# Reading an antibody interface on a helix-turn-helix protein

The surface covered by this antibody Fv was a patch of helices and adjoining loops on a helix-turn-helix protein from Oceanobacillus. The sequence shown may represent only one domain of that protein.

Target sequence: MSEIGDKLKKLREENGYTPEEIARELHFTKSVVWSYELGKREPSPKHLCQMAQLFGVTVDDILKEEKHKIVIDLQLDKTWEDYKLFVGHMELSKAEVEDAILLIKARRMVKSQTERRLNGSYGRRH

Starting binder: VH: QITLKESGPTLVKPTQTLTLTCTFSGFSLTTPYTEVSWIRQPPGKALEWLALIDSDGEEYNNPSLKSRLTVTKDTSKNQVVLTMTNMDPVDTATYYCARSDYADDFEYWGQGTLVTVSS VL: DIQMTQSPSSLSTSVGDRVTITCRASQGIDSYLAWYQQKPGKAPKLLIYEASSLQSGVASRFSGSGSGTDFTFTISSLQPEDVATYFCQQYLYDHLTFGQGTKLEIK

Structure prediction before any mutation:
């Protein structure tokens, strides 16, 4: 994919290599290096290992994407219903998710009321 | 239309220097990722890759022949020149130039020129 | 250097027959293998690239398969115009190398 190729190009440039130097070090043709960086062909696992070793990183460092953070709004059925949600080994039913949402809302309501009383004229007692 | 054509002497004496020119059209060595290779084939034998020059001007030579080979280009004339020193009868072959891009399989070849090395 | 070994070195067969030629690399070249056809007095013609991809304008009776070290070139039904020498080429490693060729004749 082009993401792997872009990562390989970035790593090469950060390490101060030209494409010619990478090709020479790995005994590849320059065209192989070009094809990998342009995303015309994906490196085999063996070639990824060789490149990772040359760049002083792990293969995982080359392959990993920045984790995509998924925003899930539990009040929106469409957002969470596309996922299987668990507590431990128990998959939650729709009703269980709705109960959890209600509990969270209630807890936030109590906390907000407590904070208003503490910020107002109502002081500590008990 | 991409074409390539080899030119130069067809008879060379042992120890002399061979100079061959590849003249091409339909592409330019200023286009990124473009390469022109020299490949030879002795009569009845396998093809042997000799050298290439790429669009960045980098020369890559067959290690077994490196001290004898020089490849240069003249991009304004669409030419690549092979120089091979100290020719020997074993160097008798048909010499081809060929074009590749970001893969080193060769779609475009010249017709080849037979170079005979003999006294 | 990567050595490319073809088998058989020559083959004589009949029009309409299936032709199989093999190519073995001395070490793994993934799928960086091309197949060429060369008729007497002519330059090679690229038939197959990336081991199995048919070059544009090449007849569908030609095919290739394999990866790693063992590769196969097939003509599904031999035609008179297919009389030629066929050879493989690796292009993963910087010293590009060719197989010694397989001469195909009709008999």
């Amino acid at each position: 994919m082009s993401e792997i190729g872009d990562k390989l190009k970035k790593l090469r440039e950060e390490n101060g290599y030209t494409p010619e130097e990478i090709a020479r070090e790995l005994h590849f043709t320059k065209s192989v290096v070009w094809s990998y960086e342009l995303g015309k062909r994906e490196p085999s696992p063996k070639h990824l290992c060789q490149m990772a070793q040359l760049f002083g990183v792990t293969v995982d460092d080359i392959l990993k994407e920045e984790k995509h953070k998924i925003v899930i709004d539990l009040q929106l059925d469409k957002t969470w219903e596309d996922y299987k949600l668990f507590v431990g080994h128990m998959e939650l039913s729709k009703a269980e998710v709705e109960d959890a949402i209600l509990l969270i809302k209630a807890r936030r309501m109590v906390k907000s009321q407590t904070e208003r009383r503490l910020n107002g004229s109502y002081g500590r007692r008990h | 239309q991409i074409t390539l054509k080899e030119s130069g002497p067809t008879l060379v004496k042992p120890t002399q220097t061979l100079t061959l020119t590849c003249t091409f059209s339909g592409f330019s060595l200023t286009t990124p990722y473009t390469e022109v290779s020299w490949i030879r084939q002795p009569p009845g034998k396998a093809l042997e890759w000799l050298a290439l020059i790429d669009s960045d001007g980098e020369e890559y030579n067959n290690p077994s022949l490196k001290s004898r080979l020089t490849v240069t280009k003249d991009t304004s004339k669409n030419q690549v020149v092979l120089t091979m020193t100290n020719m020997d009868p074993v160097d008798t072959a048909t010499y081809y130039c060929a074009r590749s891009d970001y893969a080193d399989d060769f779609e475009y070849w010249g017709q080849g020129t037979l170079v005979t090395v003999s006294s | 250097d990567i050595q490319m070994t073809q088998s058989p070195s020559s083959l004589s067969t009949s029009v309409g027959d299936r032709v199989t030629i093999t190519c073995r690399a001395s070490q793994g070249i993934d799928s960086y293998l091309a197949w060429y056809q060369q008729k007497p007095g002519k330059a090679p013609k690229l038939l197959i690239y990336e081991a199995s991809s048919l070059q544009s304008g090449v007849a569908s009776r030609f095919s290739g398969s394999g990866s790693g070290t063992d590769f196969t070139f097939t003509i599904s039904s031999l035609q008179p115009e297919d009389v030629a020498t066929y050879f493989c080429q690796q292009y993963l490693y910087d010293h590009l190398t060719f197989g010694q060729g397989t001469k195909l004749e009709i008999k």

Every structure and outcome here reflected a computed view of the interface, not a laboratory measurement. HC and LC mark residues of the binder's heavy and light chains, numbered sequentially rather than by an antibody scheme. Each step was built on, and compared with, the best design so far.

## 1. HC Y33W/LC L92Y

The HC Y33W/LC L92Y pair was predicted to compromise affinity for the target. It enlarged side chains in CDR-H1 and CDR-L3. Neither the start nor this variant could be placed reliably on the target, so contacts offered no explanation, and the start was retained.

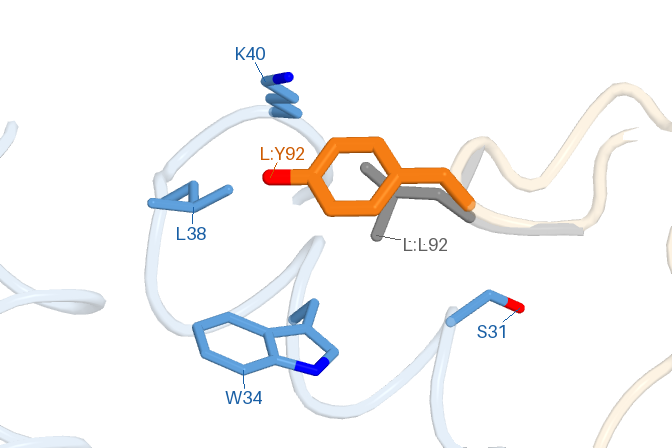
LC L92Y near target S31, W34, L38 and K40, with the old binder laid onto the new pose (old side chain gray, new one orange, target residues blue). These views use one predicted model apiece and draw its polar contacts as dashes; only those that persist from model to model count as bonds in the text.

## 2. LC D30E

For LC D30E, the predicted binding outlook was positive. The binder now took up a defined position, in which this CDR-L1 glutamate hydrogen-bonded to target S44 and H47 and rested against the histidine. Glutamate keeps aspartate's charge but is one methylene longer, so reach probably made the difference. The substitution was kept.

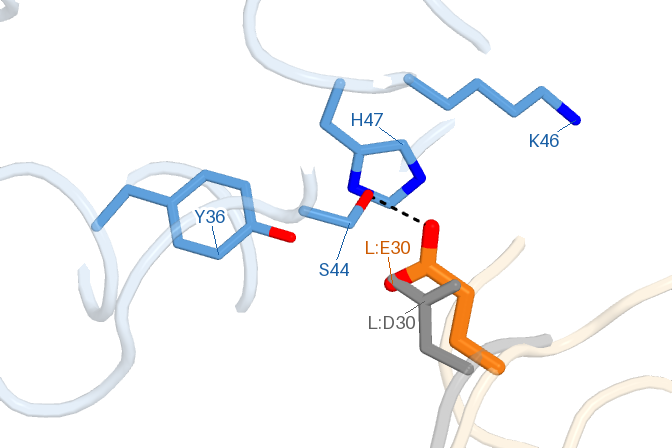
LC D30E beside target Y36, S44, K46 and H47.

## 3. HC Y33M/LC D94N

With HC Y33M/LC D94N, the binder was expected to bind far less tightly. HC Y33 had lain against target W34 and L38, while LC D94 shared a main-chain hydrogen bond with target H27. The variant had no dependable placement. Trading a flat ring for flexible methionine may have loosened the hydrophobic contact, but the two effects could not be separated. Both substitutions were dropped.

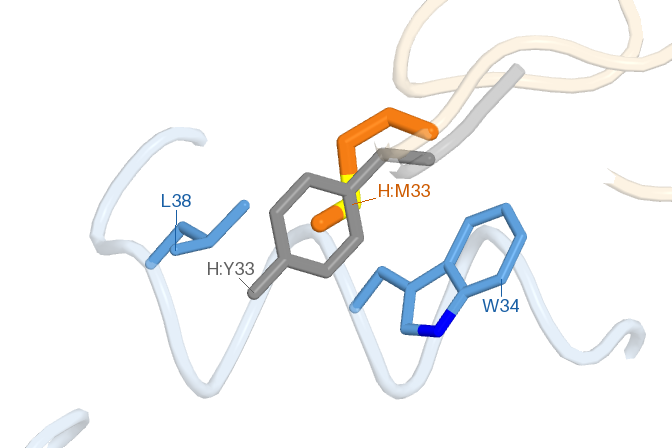
HC Y33M with target W34 and L38, the variant laid onto the earlier design's pose.

## 4. HC D104G

The HC D104G substitution was predicted to weaken affinity. This CDR-H3 aspartate had hydrogen-bonded to target T29 and S31, whose hydroxyls suit a carboxylate. Glycine removed that side chain, which may explain why the binder's position became uncertain. Aspartate stayed.

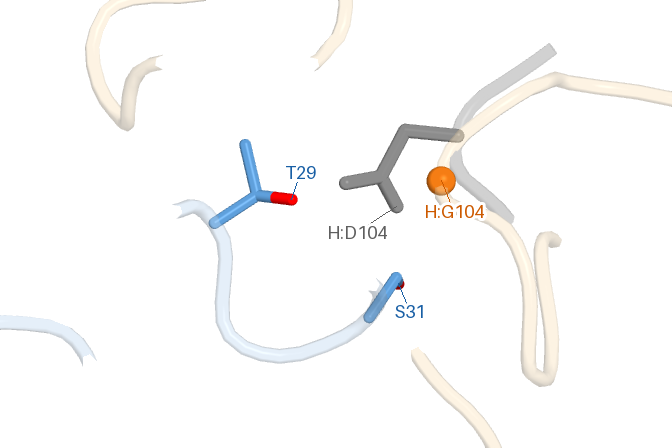
HC D104G next to target T29 and S31.

## 5. HC E35Q

The computed outlook for HC E35Q was favorable. Both versions of this CDR-H1 residue hydrogen-bonded to target S31 and touched target W34, so the contacts did not explain the gain. Possibly a neutral amide was easier to bury beside tryptophan than a charge. Glutamine was carried forward.

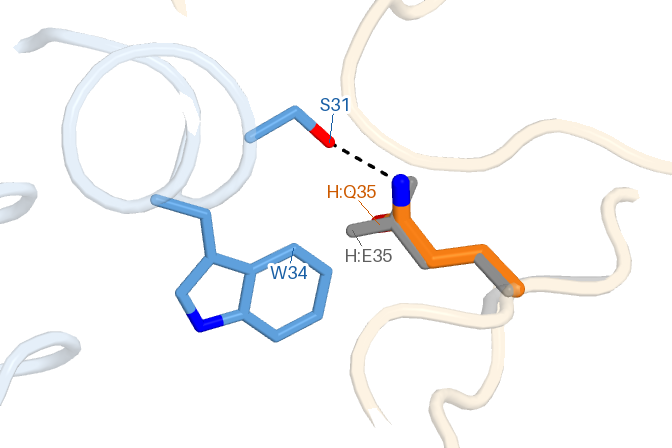
HC E35Q alongside target S31 and W34.

## 6. HC D101F

With HC D101F, much weaker binding was expected. The CDR-H3 aspartate had made a backbone hydrogen bond to target S31, and the variant settled into no clear arrangement. Since phenylalanine offers the same backbone groups, its bulk or lack of charge may instead have altered the loop's shape. It was discarded.

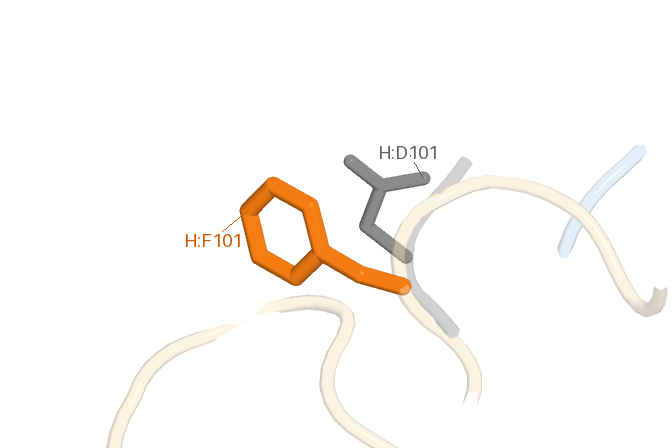
HC D101F, with no target residue close enough to be drawn.

## 7. HC Y33F/LC Y93L

The HC Y33F/LC Y93L pair sharply reduced predicted affinity. The HC tyrosine had covered target W34 and L38, and the LC tyrosine, in CDR-L3, had leaned on target H27 and F28. One lost its hydroxyl, the other its whole aromatic ring, and no trustworthy complex resulted. Either loss could have been responsible, and both tyrosines remained.

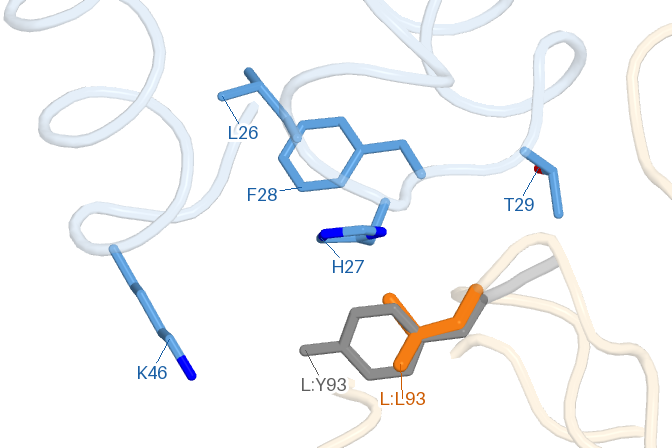
LC Y93L among target L26, H27, F28, T29 and K46.

## 8. HC Q35Y/LC L92Y

For HC Q35Y/LC L92Y, the modelled outlook was strongly negative. HC Q35 had engaged target S31 and W34. LC L92 had nestled among target F28, V32 and H47, its backbone bonded to that of target T29. The variant's placement was unresolved, perhaps because tyrosine crowded one or both sites. Neither substitution was kept.

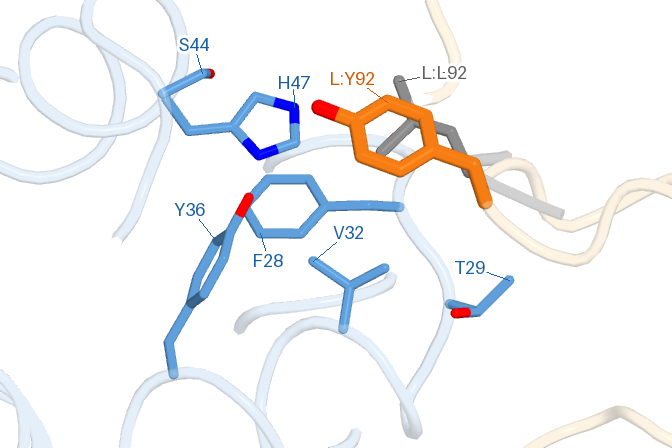
LC L92Y with target F28, T29, V32, Y36, S44 and H47.

## 9. HC Y60R

With HC Y60R, the binder was expected to bind more tightly. In CDR-H2, tyrosine had rested on target K30, whereas arginine met target T29. Elsewhere, HC D101 lost its backbone bond to target S31, HC D104 its packing against target T29, and LC L92 its contact with target H47. These shifts gave no clear reason for the improvement. Arginine joined the best design so far.

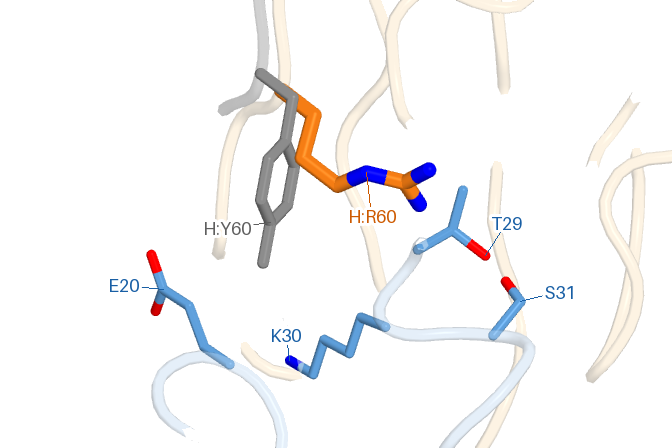
HC Y60R near target E20, T29, K30 and S31.

## 10. LC D94Y

The LC D94Y substitution lowered predicted affinity. Aspartate at this CDR-L3 position now only grazed target T29. Tyrosine merely brushed target H27, F28 and T29, while neighboring LC Y93 lost its packing against target H27. The new ring apparently disturbed an existing contact without securing its own, and it was set aside.

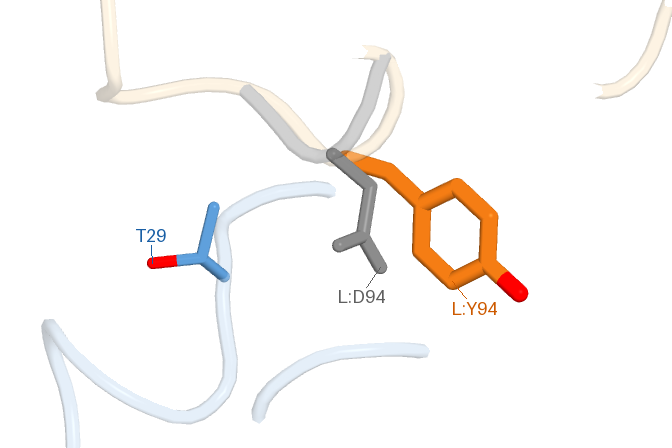
LC D94Y beside target T29.

## 11. HC D104G/LC D94Y

The predicted outlook for HC D104G/LC D94Y was positive. Glycine gave up the hydrogen bonds to target T29 and S31, but LC Y94 now sat against target F28 and T29 and hydrogen-bonded to the backbone of target K30. HC R60 gained a salt bridge to target E20, although it also approached the positive target R24, and HC D54 neared the like-charged target E20. HC Q35 lost its bond to target S31, and LC L92 its packing with target F28.

Each substitution had fared worse alone, the glycine on an earlier background. Comparison with step 10 showed that glycine helped when LC Y94 was present, perhaps by freeing room around target T29. Both were kept.

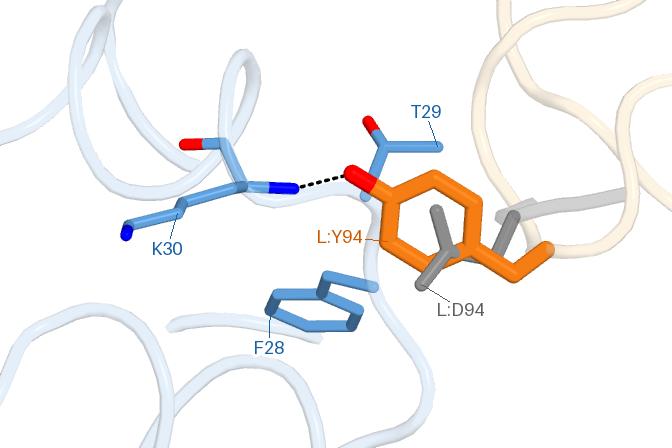
LC D94Y with target F28, T29 and K30.

## 12. HC R60D

With HC R60D, the binder was expected to bind about as tightly. Aspartate made no lasting target contact, so the attraction to target E20 disappeared along with the packing and repulsion at target R24. LC L92 regained target F28, while LC Y94 lost its bond to target K30. Gains and losses may have cancelled, a reminder that a salt bridge need not be essential. Arginine stayed.

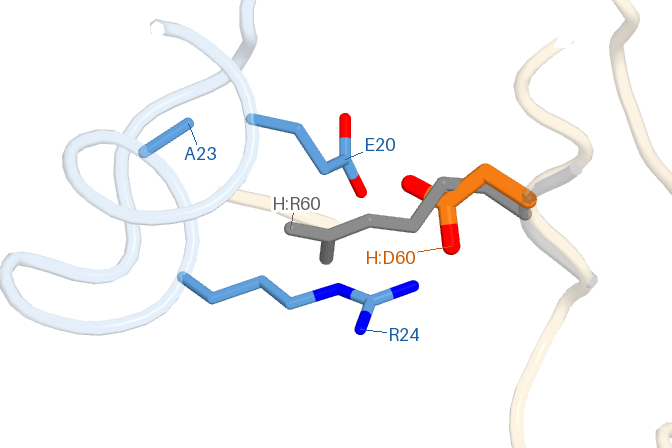
HC R60D near target E20, A23 and R24.

## 13. LC E30T

The LC E30T substitution severely compromised predicted affinity. Glutamate had hydrogen-bonded to target S44 and H47, while threonine only skimmed target R41 and S44. Together with the poorer showing of aspartate, this suggested that the site needed a hydrogen-bond acceptor with a long reach. Glutamate was retained.

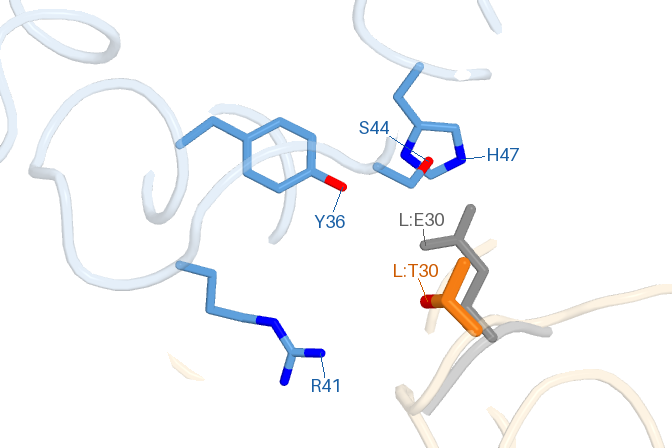
LC E30T among target Y36, R41, S44 and H47.

## 14. HC Q35R

For HC Q35R, the computed outlook was much poorer. Glutamine had lain against target W34, and with arginine no reliable binding mode emerged. Since glutamine had also outperformed glutamate, the site seemed to prefer a neutral side chain of moderate size. Arginine was rejected.

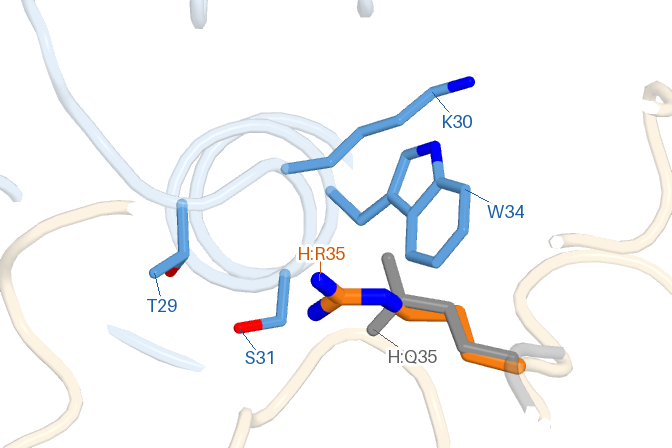
HC Q35R with target T29, K30, S31 and W34, the variant laid onto the earlier design's pose.

## 15. LC Y32E

With LC Y32E, binding was expected to be far weaker. This CDR-L1 tyrosine had pressed against target V32 and R41 and hydrogen-bonded to target Y36. Glutamate kept only the arginine contact, adding a salt bridge there, and LC E30 lost its packing against target H47. The charge pair apparently could not replace the ring and hydroxyl, so tyrosine stayed.

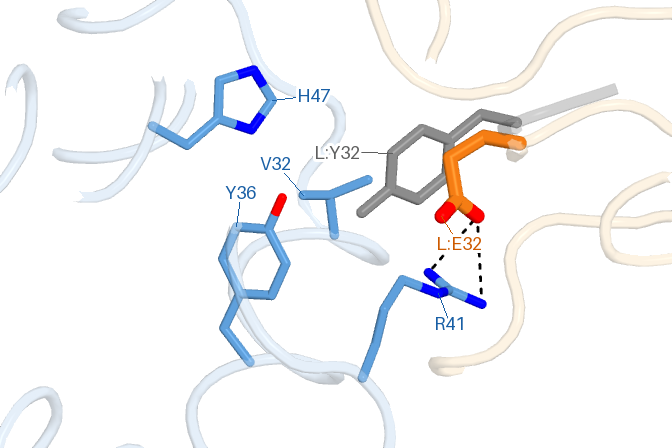
LC Y32E beside target V32, Y36, R41 and H47.

## 16. HC E58D/LC H95P

The HC E58D/LC H95P pair boosted predicted affinity. The shorter CDR-H2 acid remained against the like-charged target E20 but gained a salt bridge to target K30. Neither residue at LC 95 touched the target steadily, though proline may have stiffened CDR-L3. LC L92 replaced LC Y94 against target F28, and LC E30 lost its packing with target H47. Neither substitution could be credited alone, and both were kept.

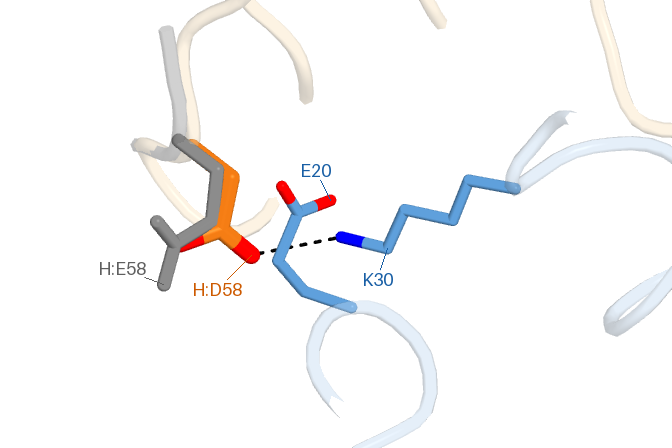
HC E58D near target E20 and K30.

## What this target wants from a binder

The overall best design came from step 16. It carried HC E35Q/E58D/Y60R/D104G and LC D30E/D94Y/H95P, had a confidently modelled interface, and was predicted to bind far better than the start.

Final binder: VH: QITLKESGPTLVKPTQTLTLTCTFSGFSLTTPYTQVSWIRQPPGKALEWLALIDSDGDERNNPSLKSRLTVTKDTSKNQVVLTMTNMDPVDTATYYCARSDYAGDFEYWGQGTLVTVSS VL: DIQMTQSPSSLSTSVGDRVTITCRASQGIESYLAWYQQKPGKAPKLLIYEASSLQSGVASRFSGSGSGTDFTFTISSLQPEDVATYFCQQYLYYPLTFGQGTKLEIK

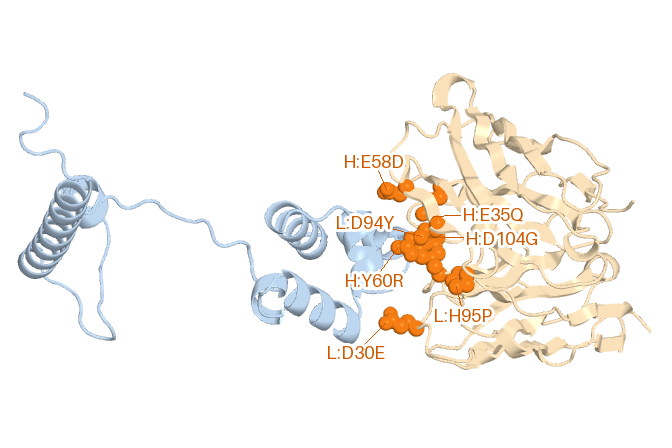
The whole final complex, with the target pale blue, the binder pale orange and side chains that differ from the start as orange spheres.

The predictions favored a long acidic side chain at LC 30 for target S44 and H47, tyrosine at LC 32 for target V32, Y36 and R41, and neutral glutamine at HC 35 beside target W34. They favored tyrosine at LC 94 when paired with glycine at HC 104. At HC 60, arginine surpassed tyrosine, but aspartate later did about as well.

Other features of the modelled interface were never tested singly. HC Y33 and HC Y102 covered target W34 and L38, while LC L92 and LC Y93 lay along the target loop from H27 to T29. The acids HC D54, D56 and D58 paired with target K30, and LC E50 with target R41.

The predictions argued against shortening LC E30, trading the LC Y32 ring for an acid, placing a charge at HC 35, or putting phenylalanine at HC 101. Less conclusively, every pair that altered HC Y33, LC L92 or LC Y93 also lowered predicted affinity.